# Point mutations in a minibinder against an archaeal nucleotidyl transferase domain protein

The target is a polymerase nucleotidyl transferase domain-containing protein from Archaea, possibly a single domain of it.

Target sequence: MLRLMGRLWKVLANFRDRVLKDLGDRINAIVVYGSVARGEYRDDSDIDVLIVGSDKEIKSKVSEISYEIDYENNFETFITPVYYTREEIEHRVKVGSPFIYEVLKDGVVLYDDGTFKGIREKMLGARR

Starting minibinder, 64 residues: PNRFEVSRAVMDYLRENSGSGVRADAARIHRDEDLRRVLVAAVRARRPDFSAEQVLAALERMVQ

Modelled complex:
Amino acid sequence: MLRLMGRLWKVLANFRDRVLKDLGDRINAIVVYGSVARGEYRDDSDIDVLIVGSDKEIKSKVSEISYEIDYENNFETFITPVYYTREEIEHRVKVGSPFIYEVLKDGVVLYDDGTFKGIREKMLGARR
Amino acid sequence: PNRFEVSRAVMDYLRENSGSGVRADAARIHRDEDLRRVLVAAVRARRPDFSAEQVLAALERMVQ
């Protein structure tokens, strides 16, 4: 577990760093979810990551970075990004998306400019 | 065509058609002759310059 998690988190840090280097302030949050976030990662698992950004135009670049990292490590990892604009994630929270509630519950934050924290606080602060 | 381009095309297929997880679906497709044929056909429809052998080699590398 610890050896696997150490390697895994190095891959995730590299992903975060490359995304921020290439896209900068157009990225609002990078959040790990799924089995990695729950500590249930297996060698047949994807690395599930939610990326929140300012616009739809950067989605393909986020996807490209994930392909590059997986290719460079000979597919020892399968980074599977889900990309939403800020507007899209706010809508999915409003309509009660089970996916977004899972991410808010279990997600491990790699980067957040305040956007993800704000969404989570609104949900928890409503006490409803 | 280089190995990176073939691998990207296979990954694009997997991400577009995955239901339960990309890694798990890659392994499932690798084990099933009919699913391998569907994958090869779909990738080659977009990139006829890739051979079936190249597509299957890329899938093989992903599941090792």
């Amino acid at each position: 577990m610890l050896r696997l998690m150490g390697r895994l988190w190095k891959v995730l840090a590299n992903f975060r760093d490359r995304v921020l280097k290439d896209l900068g302030d157009r990225i609002n949050a990078i959040v790990v979810y799924g089995s990695v976030a729950r500590g249930e990662y297996r060698d047949d698992s994807d690395i599930d990551v939610l990326i929140v950004g300012s616009d739809k135009e950067i989605k393909s670049k986020v996807s490209e970075i994930s392909y590059e990292i997986d290719y460079e490590n000979n597919f020892e990892t399968f980074i599977t990004p889900v990309y939403y604009t800020r507007e899209e994630i706010e809508h999915r929270v409003k309509v009660g998306s089970p996916f977004i509630y899972e991410v808010l519950k279990d997600g491990v934050v790699l980067y957040d400019d305040g956007t993800f924290k704000g969404i989570r606080e609104k949900m928890l602060g409503a006490r409803r | 065509p280089n190995r990176f381009e073939v691998s990207r095309a296979v990954m694009d297929y997997l991400r577009e058609n995955s239901g339960s997880g990309v890694r798990a679906d890659a392994a499932r497709i690798h084990r099933d002759e009919d699913l391998r044929r569907v994958l090869v056909a779909a990738v080659r429809a977009r990139r006829p310059d890739f051979s079936a052998e190249q597509v299957l080699a890329a899938l093989e590398r992903m599941v090792q």

The site spans a target helix bearing Y67 and Y71, a loop bearing F75 and F78, and an acidic loop from D43 to D46. At the start, binder helix 1 lies against the target helix, helix 2 meets the acidic loop, and helix 4 reaches the phenylalanines.

All structures and outcomes here are computed predictions, and none comes from an experiment. Each step compares a mutation with the parent sequence, meaning the best design up to that point.

## Step 1: S7->Y

S7->Y is predicted to be harmful. The serine, in binder helix 1, rests against target Y71 and F75, and with tyrosine there the binder cannot be placed reliably. The ring probably needs more room than these aromatic neighbours leave. The parent sequence is kept.

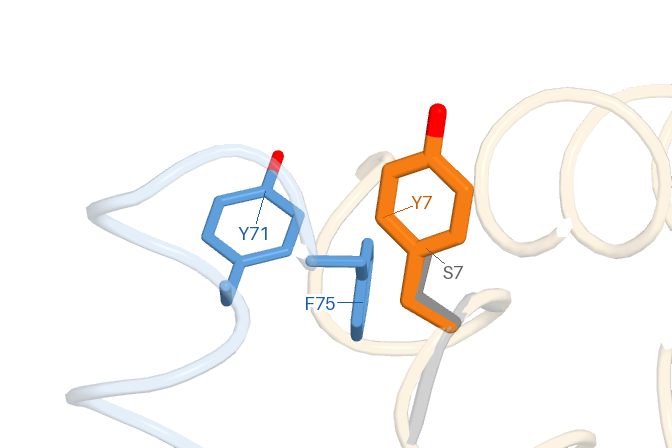
S7->Y is overlaid on the earlier pose, with the old side chain gray, the new one orange and target Y71 and F75 blue. Each close-up shows one of several predicted models, with close polar atoms joined by dashes; the text follows the consensus of the predictions, so the two can differ.

## Step 2: R15->S

R15->S is predicted to be harmless but brings no gain, so it is not adopted. From helix 1, the arginine hydrogen-bonds to target S63, S66 and the I79 backbone and lies against Y67, whereas serine holds no lasting contact. Elsewhere, binder F4 and R8 gain contacts with target Y67, while losses include the salt bridge from R8 to target E64. The arginine's polar network appears dispensable, or its loss is offset by this rearrangement.

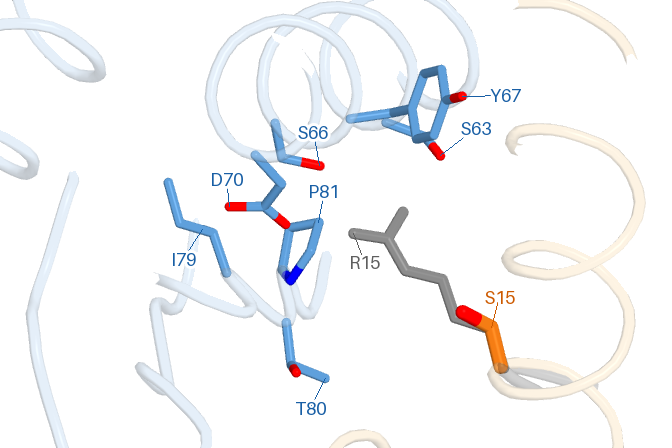
R15->S is shown with target S63, S66, Y67 and I79.

## Step 3: R23->K

R23->K is predicted to strengthen binding greatly, and the variant becomes the parent sequence. In helix 2, the arginine hydrogen-bonds to target Y41 and the backbones of D43, F75 and E76. Of these, lysine keeps the D43 bond, and it still lies against D44 and F78 with its own backbone bonded to D46.

Binder F4 and S7 also gain contact with target Y67, while binder D12 loses its hydrogen bond to that residue and R15 its packing. Lysine may suit the acidic loop because it retains the positive charge in a smaller group, letting helix 1 settle differently.

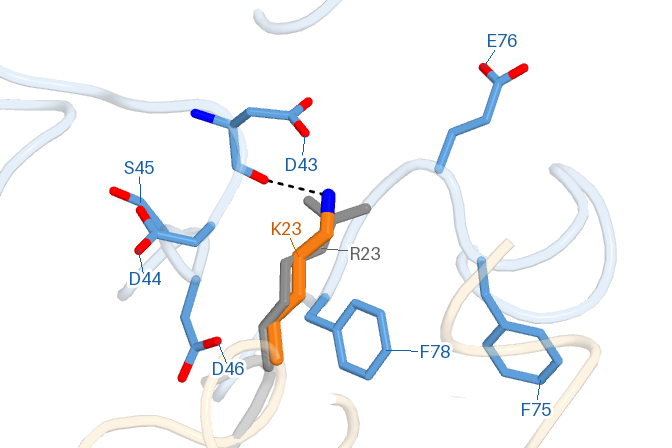
R23->K is shown with target D43 to D46, F75, E76 and F78.

## Step 4: S7->M

S7->M is far inferior by the score and is dropped. The serine now nestles among target Y67, Y71 and F75, and methionine yields no dependable binding arrangement. Methionine often pairs well with aromatic rings, so its size is the likelier problem.

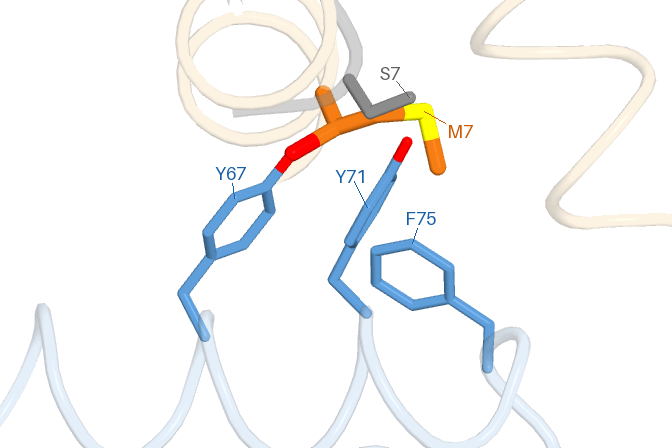
S7->M appears among target Y67, Y71 and F75.

## Step 5: M11->R

M11->R is predicted to weaken binding sharply, so methionine stays. It extends from helix 1 to target Y67, F75 and F78, and the binder's placement becomes uncertain with arginine. Burying a charge in this aromatic patch is probably costly.

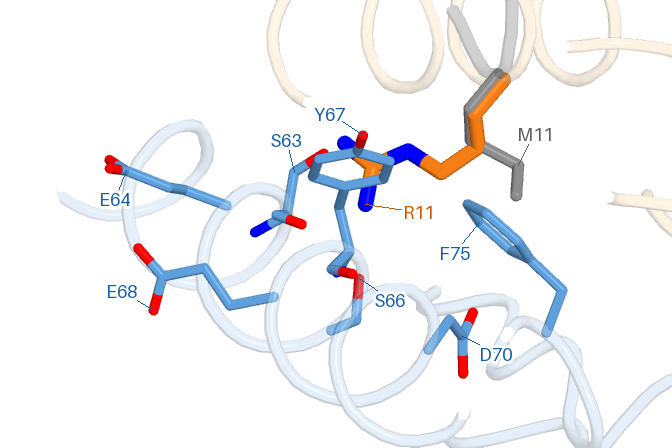
M11->R is overlaid on the earlier pose near target Y67, D70 and F75.

## Step 6: R3->E

By the score, R3->E is far inferior, and it is discarded. Either residue at this helix 1 position only grazes target Y71, so the contacts do not explain the loss. Reversing a positive charge near an acidic surface may contribute.

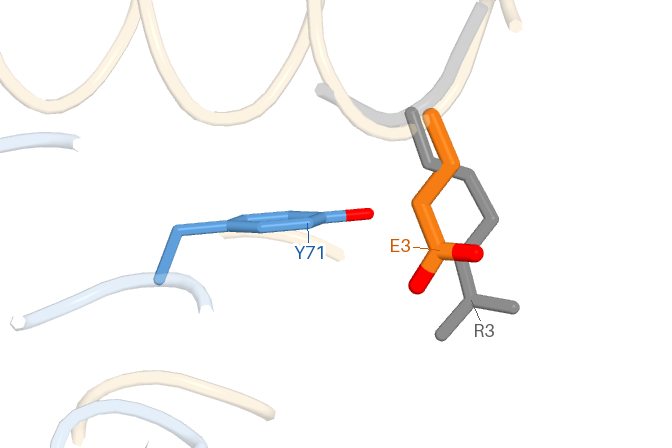
R3->E is shown beside target Y71.

## Step 7: R8->Y

R8->Y is predicted to be very harmful and is not retained. The helix 1 arginine lies along target Y67 and hydrogen-bonds to it through the binder backbone, while the variant has no trustworthy pose. A rigid, neutral ring may be a poor substitute for a flexible cation near target E64.

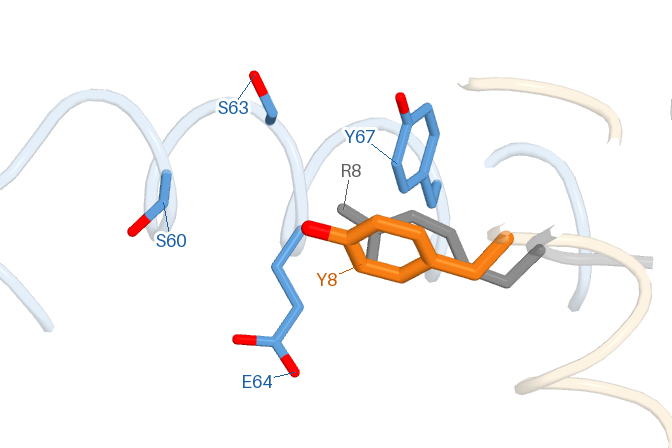
R8->Y is drawn with target S60, S63, E64 and Y67.

## Step 8: S7->D

S7->D is predicted to weaken binding severely and is set aside. Serine fits against target Y67, Y71 and F75, but aspartate leaves the binder's position in doubt. Although short, aspartate is larger than serine, and its carboxylate would probably lose favorable contact with water among these rings.

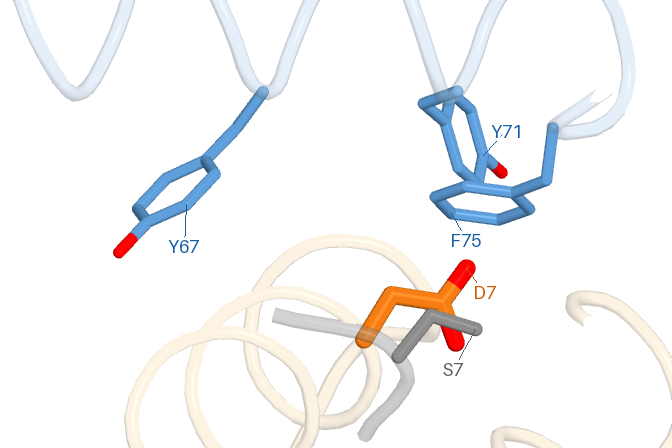
S7->D is shown with target Y67, Y71 and F75.

## Step 9: V22->I

V22->I is predicted to be highly harmful, and valine remains. At this helix 2 position, both residues touch target F78 and bond to D46 through their backbone. However, binder S7 loses contact with target Y67, and binder R15 loses its bond to the target S63 backbone. The extra methyl group may shift the binder enough to disturb helix 1.

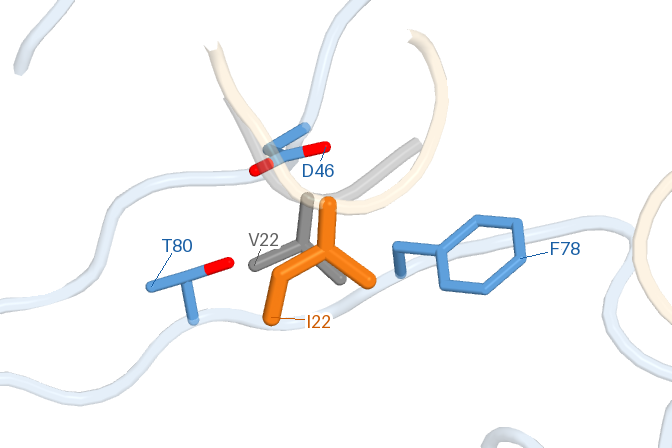
V22->I is shown with target D46, F78 and T80.

## Step 10: M62->Q

M62->Q is far inferior by the score, leaving the parent sequence unchanged. Methionine reaches from helix 4 to target F75 and F78, and no reliable complex emerges with glutamine. A polar amide is presumably a poor partner for these nonpolar rings.

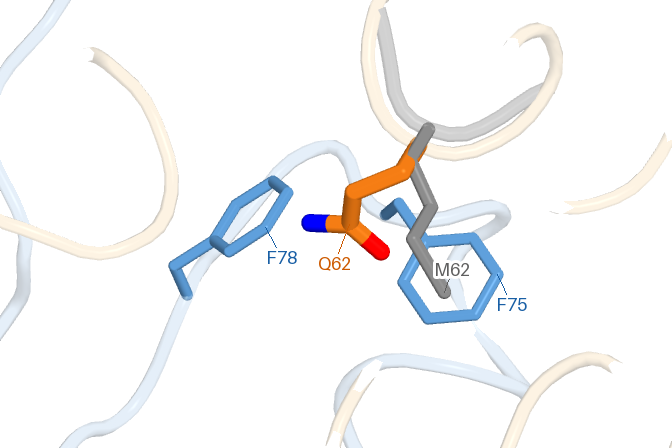
M62->Q is overlaid on the earlier pose beside target F75 and F78.

## Step 11: R3->Q

R3->Q is predicted to weaken binding and is not kept. Glutamine, like arginine, only brushes target Y71. Binder R61 gains hydrogen bonds to target Y71 and N74, so the contacts offer no clear reason for the decline. Removing the positive charge costs less than reversing it did, which suggests a longer-range attraction between binder R3 and the acidic site.

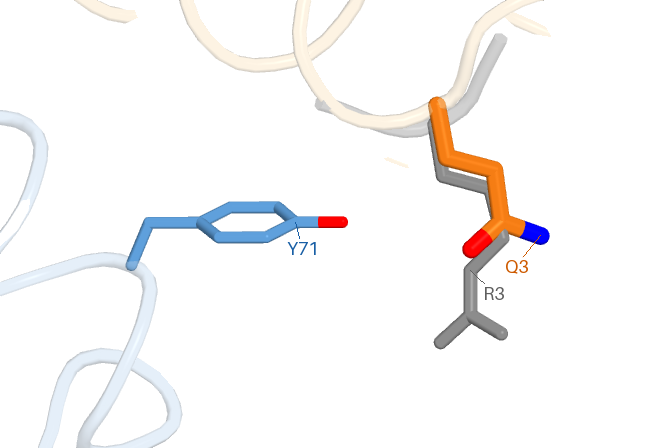
R3->Q is drawn next to target Y71.

## Step 12: A27->R

A27->R is predicted to be helpful and joins R23->K in the parent sequence. The alanine in helix 2 has no persistent contact with the target, whereas arginine forms a salt bridge with target D43. Binder R15 loses its hydrogen bond to the target S63 side chain. The new charge pair with the acidic loop probably outweighs that loss.

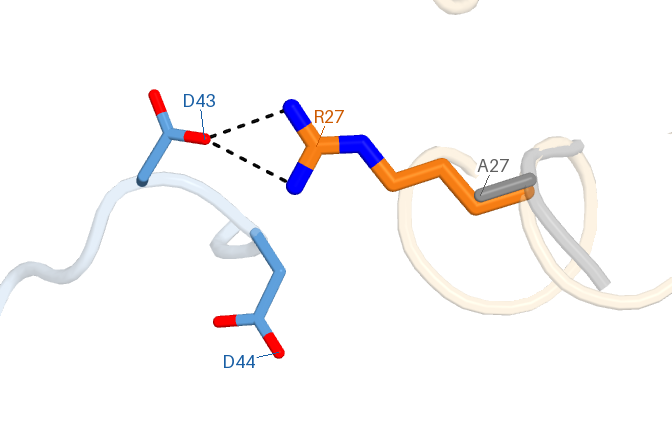
A27->R is shown with target D43 and D44.

## Step 13: A41->E

By the score, A41->E is about level with the parent sequence, which stays as it is. Neither alanine nor glutamate at this helix 3 position makes lasting contact with the target. The added charge is probably too far from the interface to matter.

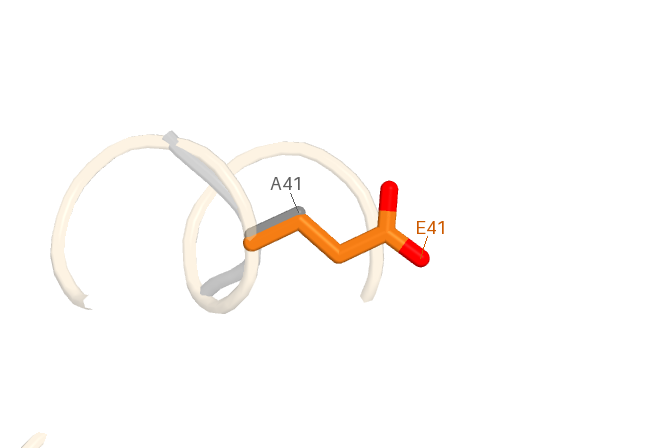
A41->E is shown with no target residue close enough to draw.

## Step 14: M62->I

M62->I is predicted to weaken binding greatly, so methionine is retained. In the current parent sequence it touches target F75, while isoleucine touches both F75 and F78, and binder R15 regains its bond to target S63. These gains do not account for the outcome. Since glutamine also fares badly, the position may need a side chain that is both nonpolar and flexible, without isoleucine's branch near the backbone.

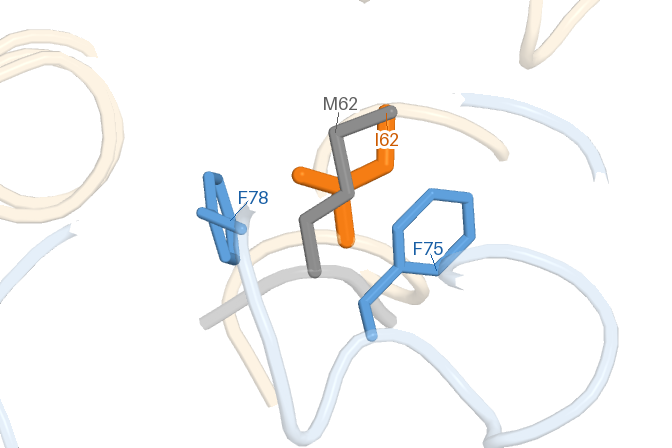
M62->I appears beside target F75 and F78.

## Step 15: R37->E

R37->E is predicted to be harmless, though no better, and is not carried forward. The position lies in helix 3, and neither residue engages the target consistently. Unlike the same reversal at binder position 3, this one is probably tolerated because it is remote from the site.

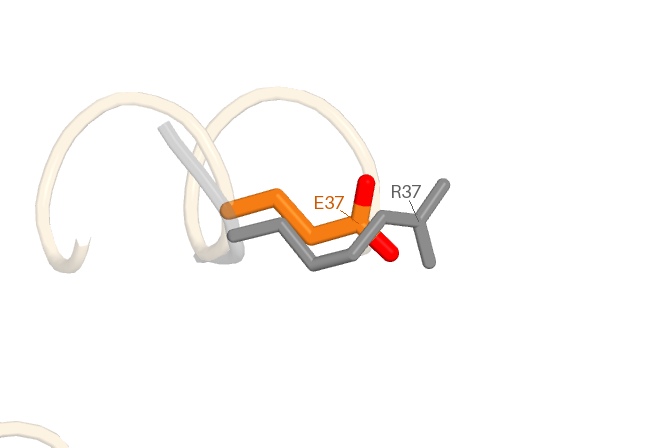
R37->E is shown with no target residue within drawing range.

## Step 16: Q54->E

Q54->E is superior by the score and enters the parent sequence. Neither glutamine nor glutamate at this helix 4 position holds a contact with the target, so the interface does not explain the gain. An effect on the binder's own fold is possible but unproven.

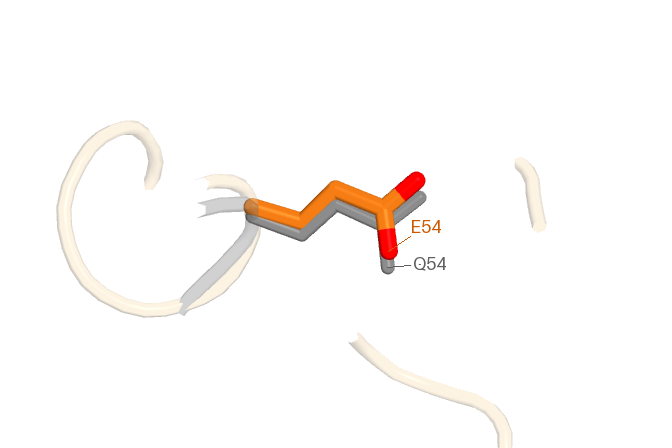
Q54->E is drawn with no target residue nearby.

## Step 17: F4->M

F4->M is predicted to be very harmful and is discarded. The phenylalanine in helix 1 lies against target Y67, E68 and Y71, and its backbone hydrogen-bonds to both tyrosines. Methionine still touches E68 and Y71 but loses both bonds and the packing against Y67, although binder R15 regains its bond to target S63. The flat ring probably seats this end of the helix against the tyrosines better than a flexible chain can.

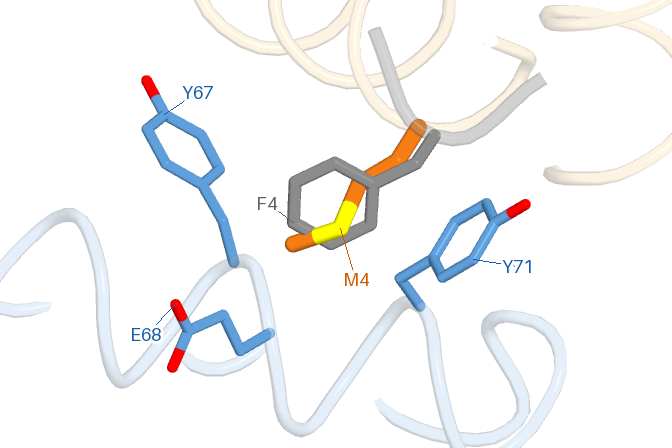
F4->M is shown with target Y67, E68 and Y71.

## Step 18: S7->E

S7->E is far inferior by the score, and serine stays. Glutamate keeps contact with target Y71 and F75 but loses Y67. Binder K23 gains a hydrogen bond to the target E76 backbone, while binder R15 loses its bond to the target S63 backbone. Tyrosine, methionine, aspartate and glutamate differ in chemistry but are all larger than serine, so limited space is the likeliest shared cause.

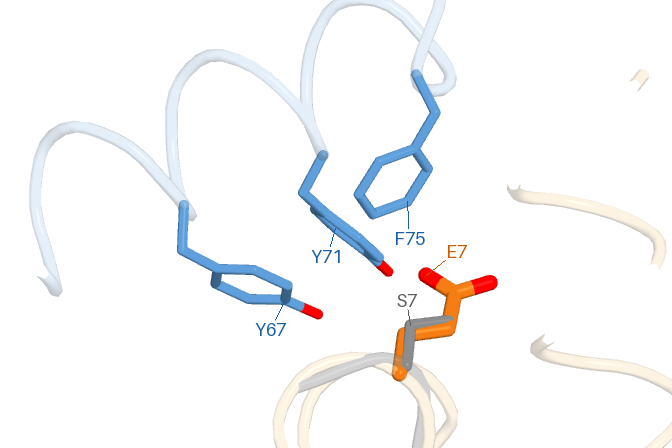
S7->E is drawn among target Y67, Y71 and F75.

## The final design: R23->K + A27->R + Q54->E

The best design carries R23->K + A27->R + Q54->E. It is far superior to the starting minibinder by the score, and its interface is predicted with confidence.

Final sequence: PNRFEVSRAVMDYLRENSGSGVKADARRIHRDEDLRRVLVAAVRARRPDFSAEEVLAALERMVQ

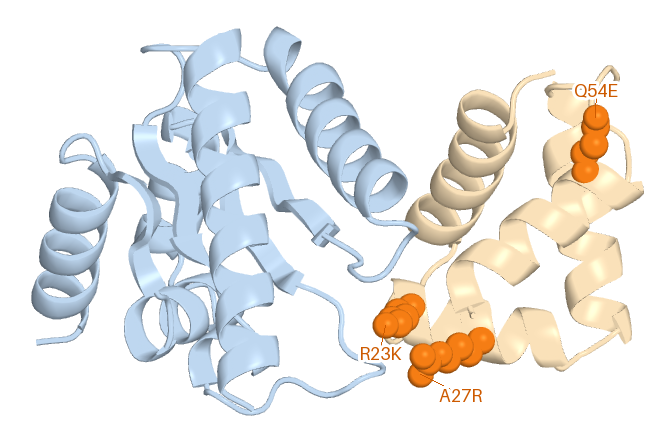
The final complex is shown with the target pale blue, the binder pale orange and the side chains of R23->K + A27->R + Q54->E as orange spheres.

## What this target wants from a binder

Against the target's aromatic patch of Y67, Y71, F75 and F78, the predictions favor closely fitted, mostly nonpolar binder side chains: an aromatic ring at position 4, a small serine at 7, flexible methionines at 11 and 62, and a compact valine at 22. They disfavor larger residues at 7, arginine at 11 and glutamine at 62, and even the conservative mutations F4->M, V22->I and M62->I.

Around that patch, the predictions favor positive charge. At the target's acidic loop, they prefer lysine to arginine at binder position 23, and arginine at 27 to pair with target D43. They also favor keeping binder R3 and R8, whereas R15 can give way to serine despite its hydrogen bonds. Acidic residues are disfavored at binder positions 3 and 7, while away from the interface glutamate is predicted to be harmless at 37 and 41 and helpful at 54.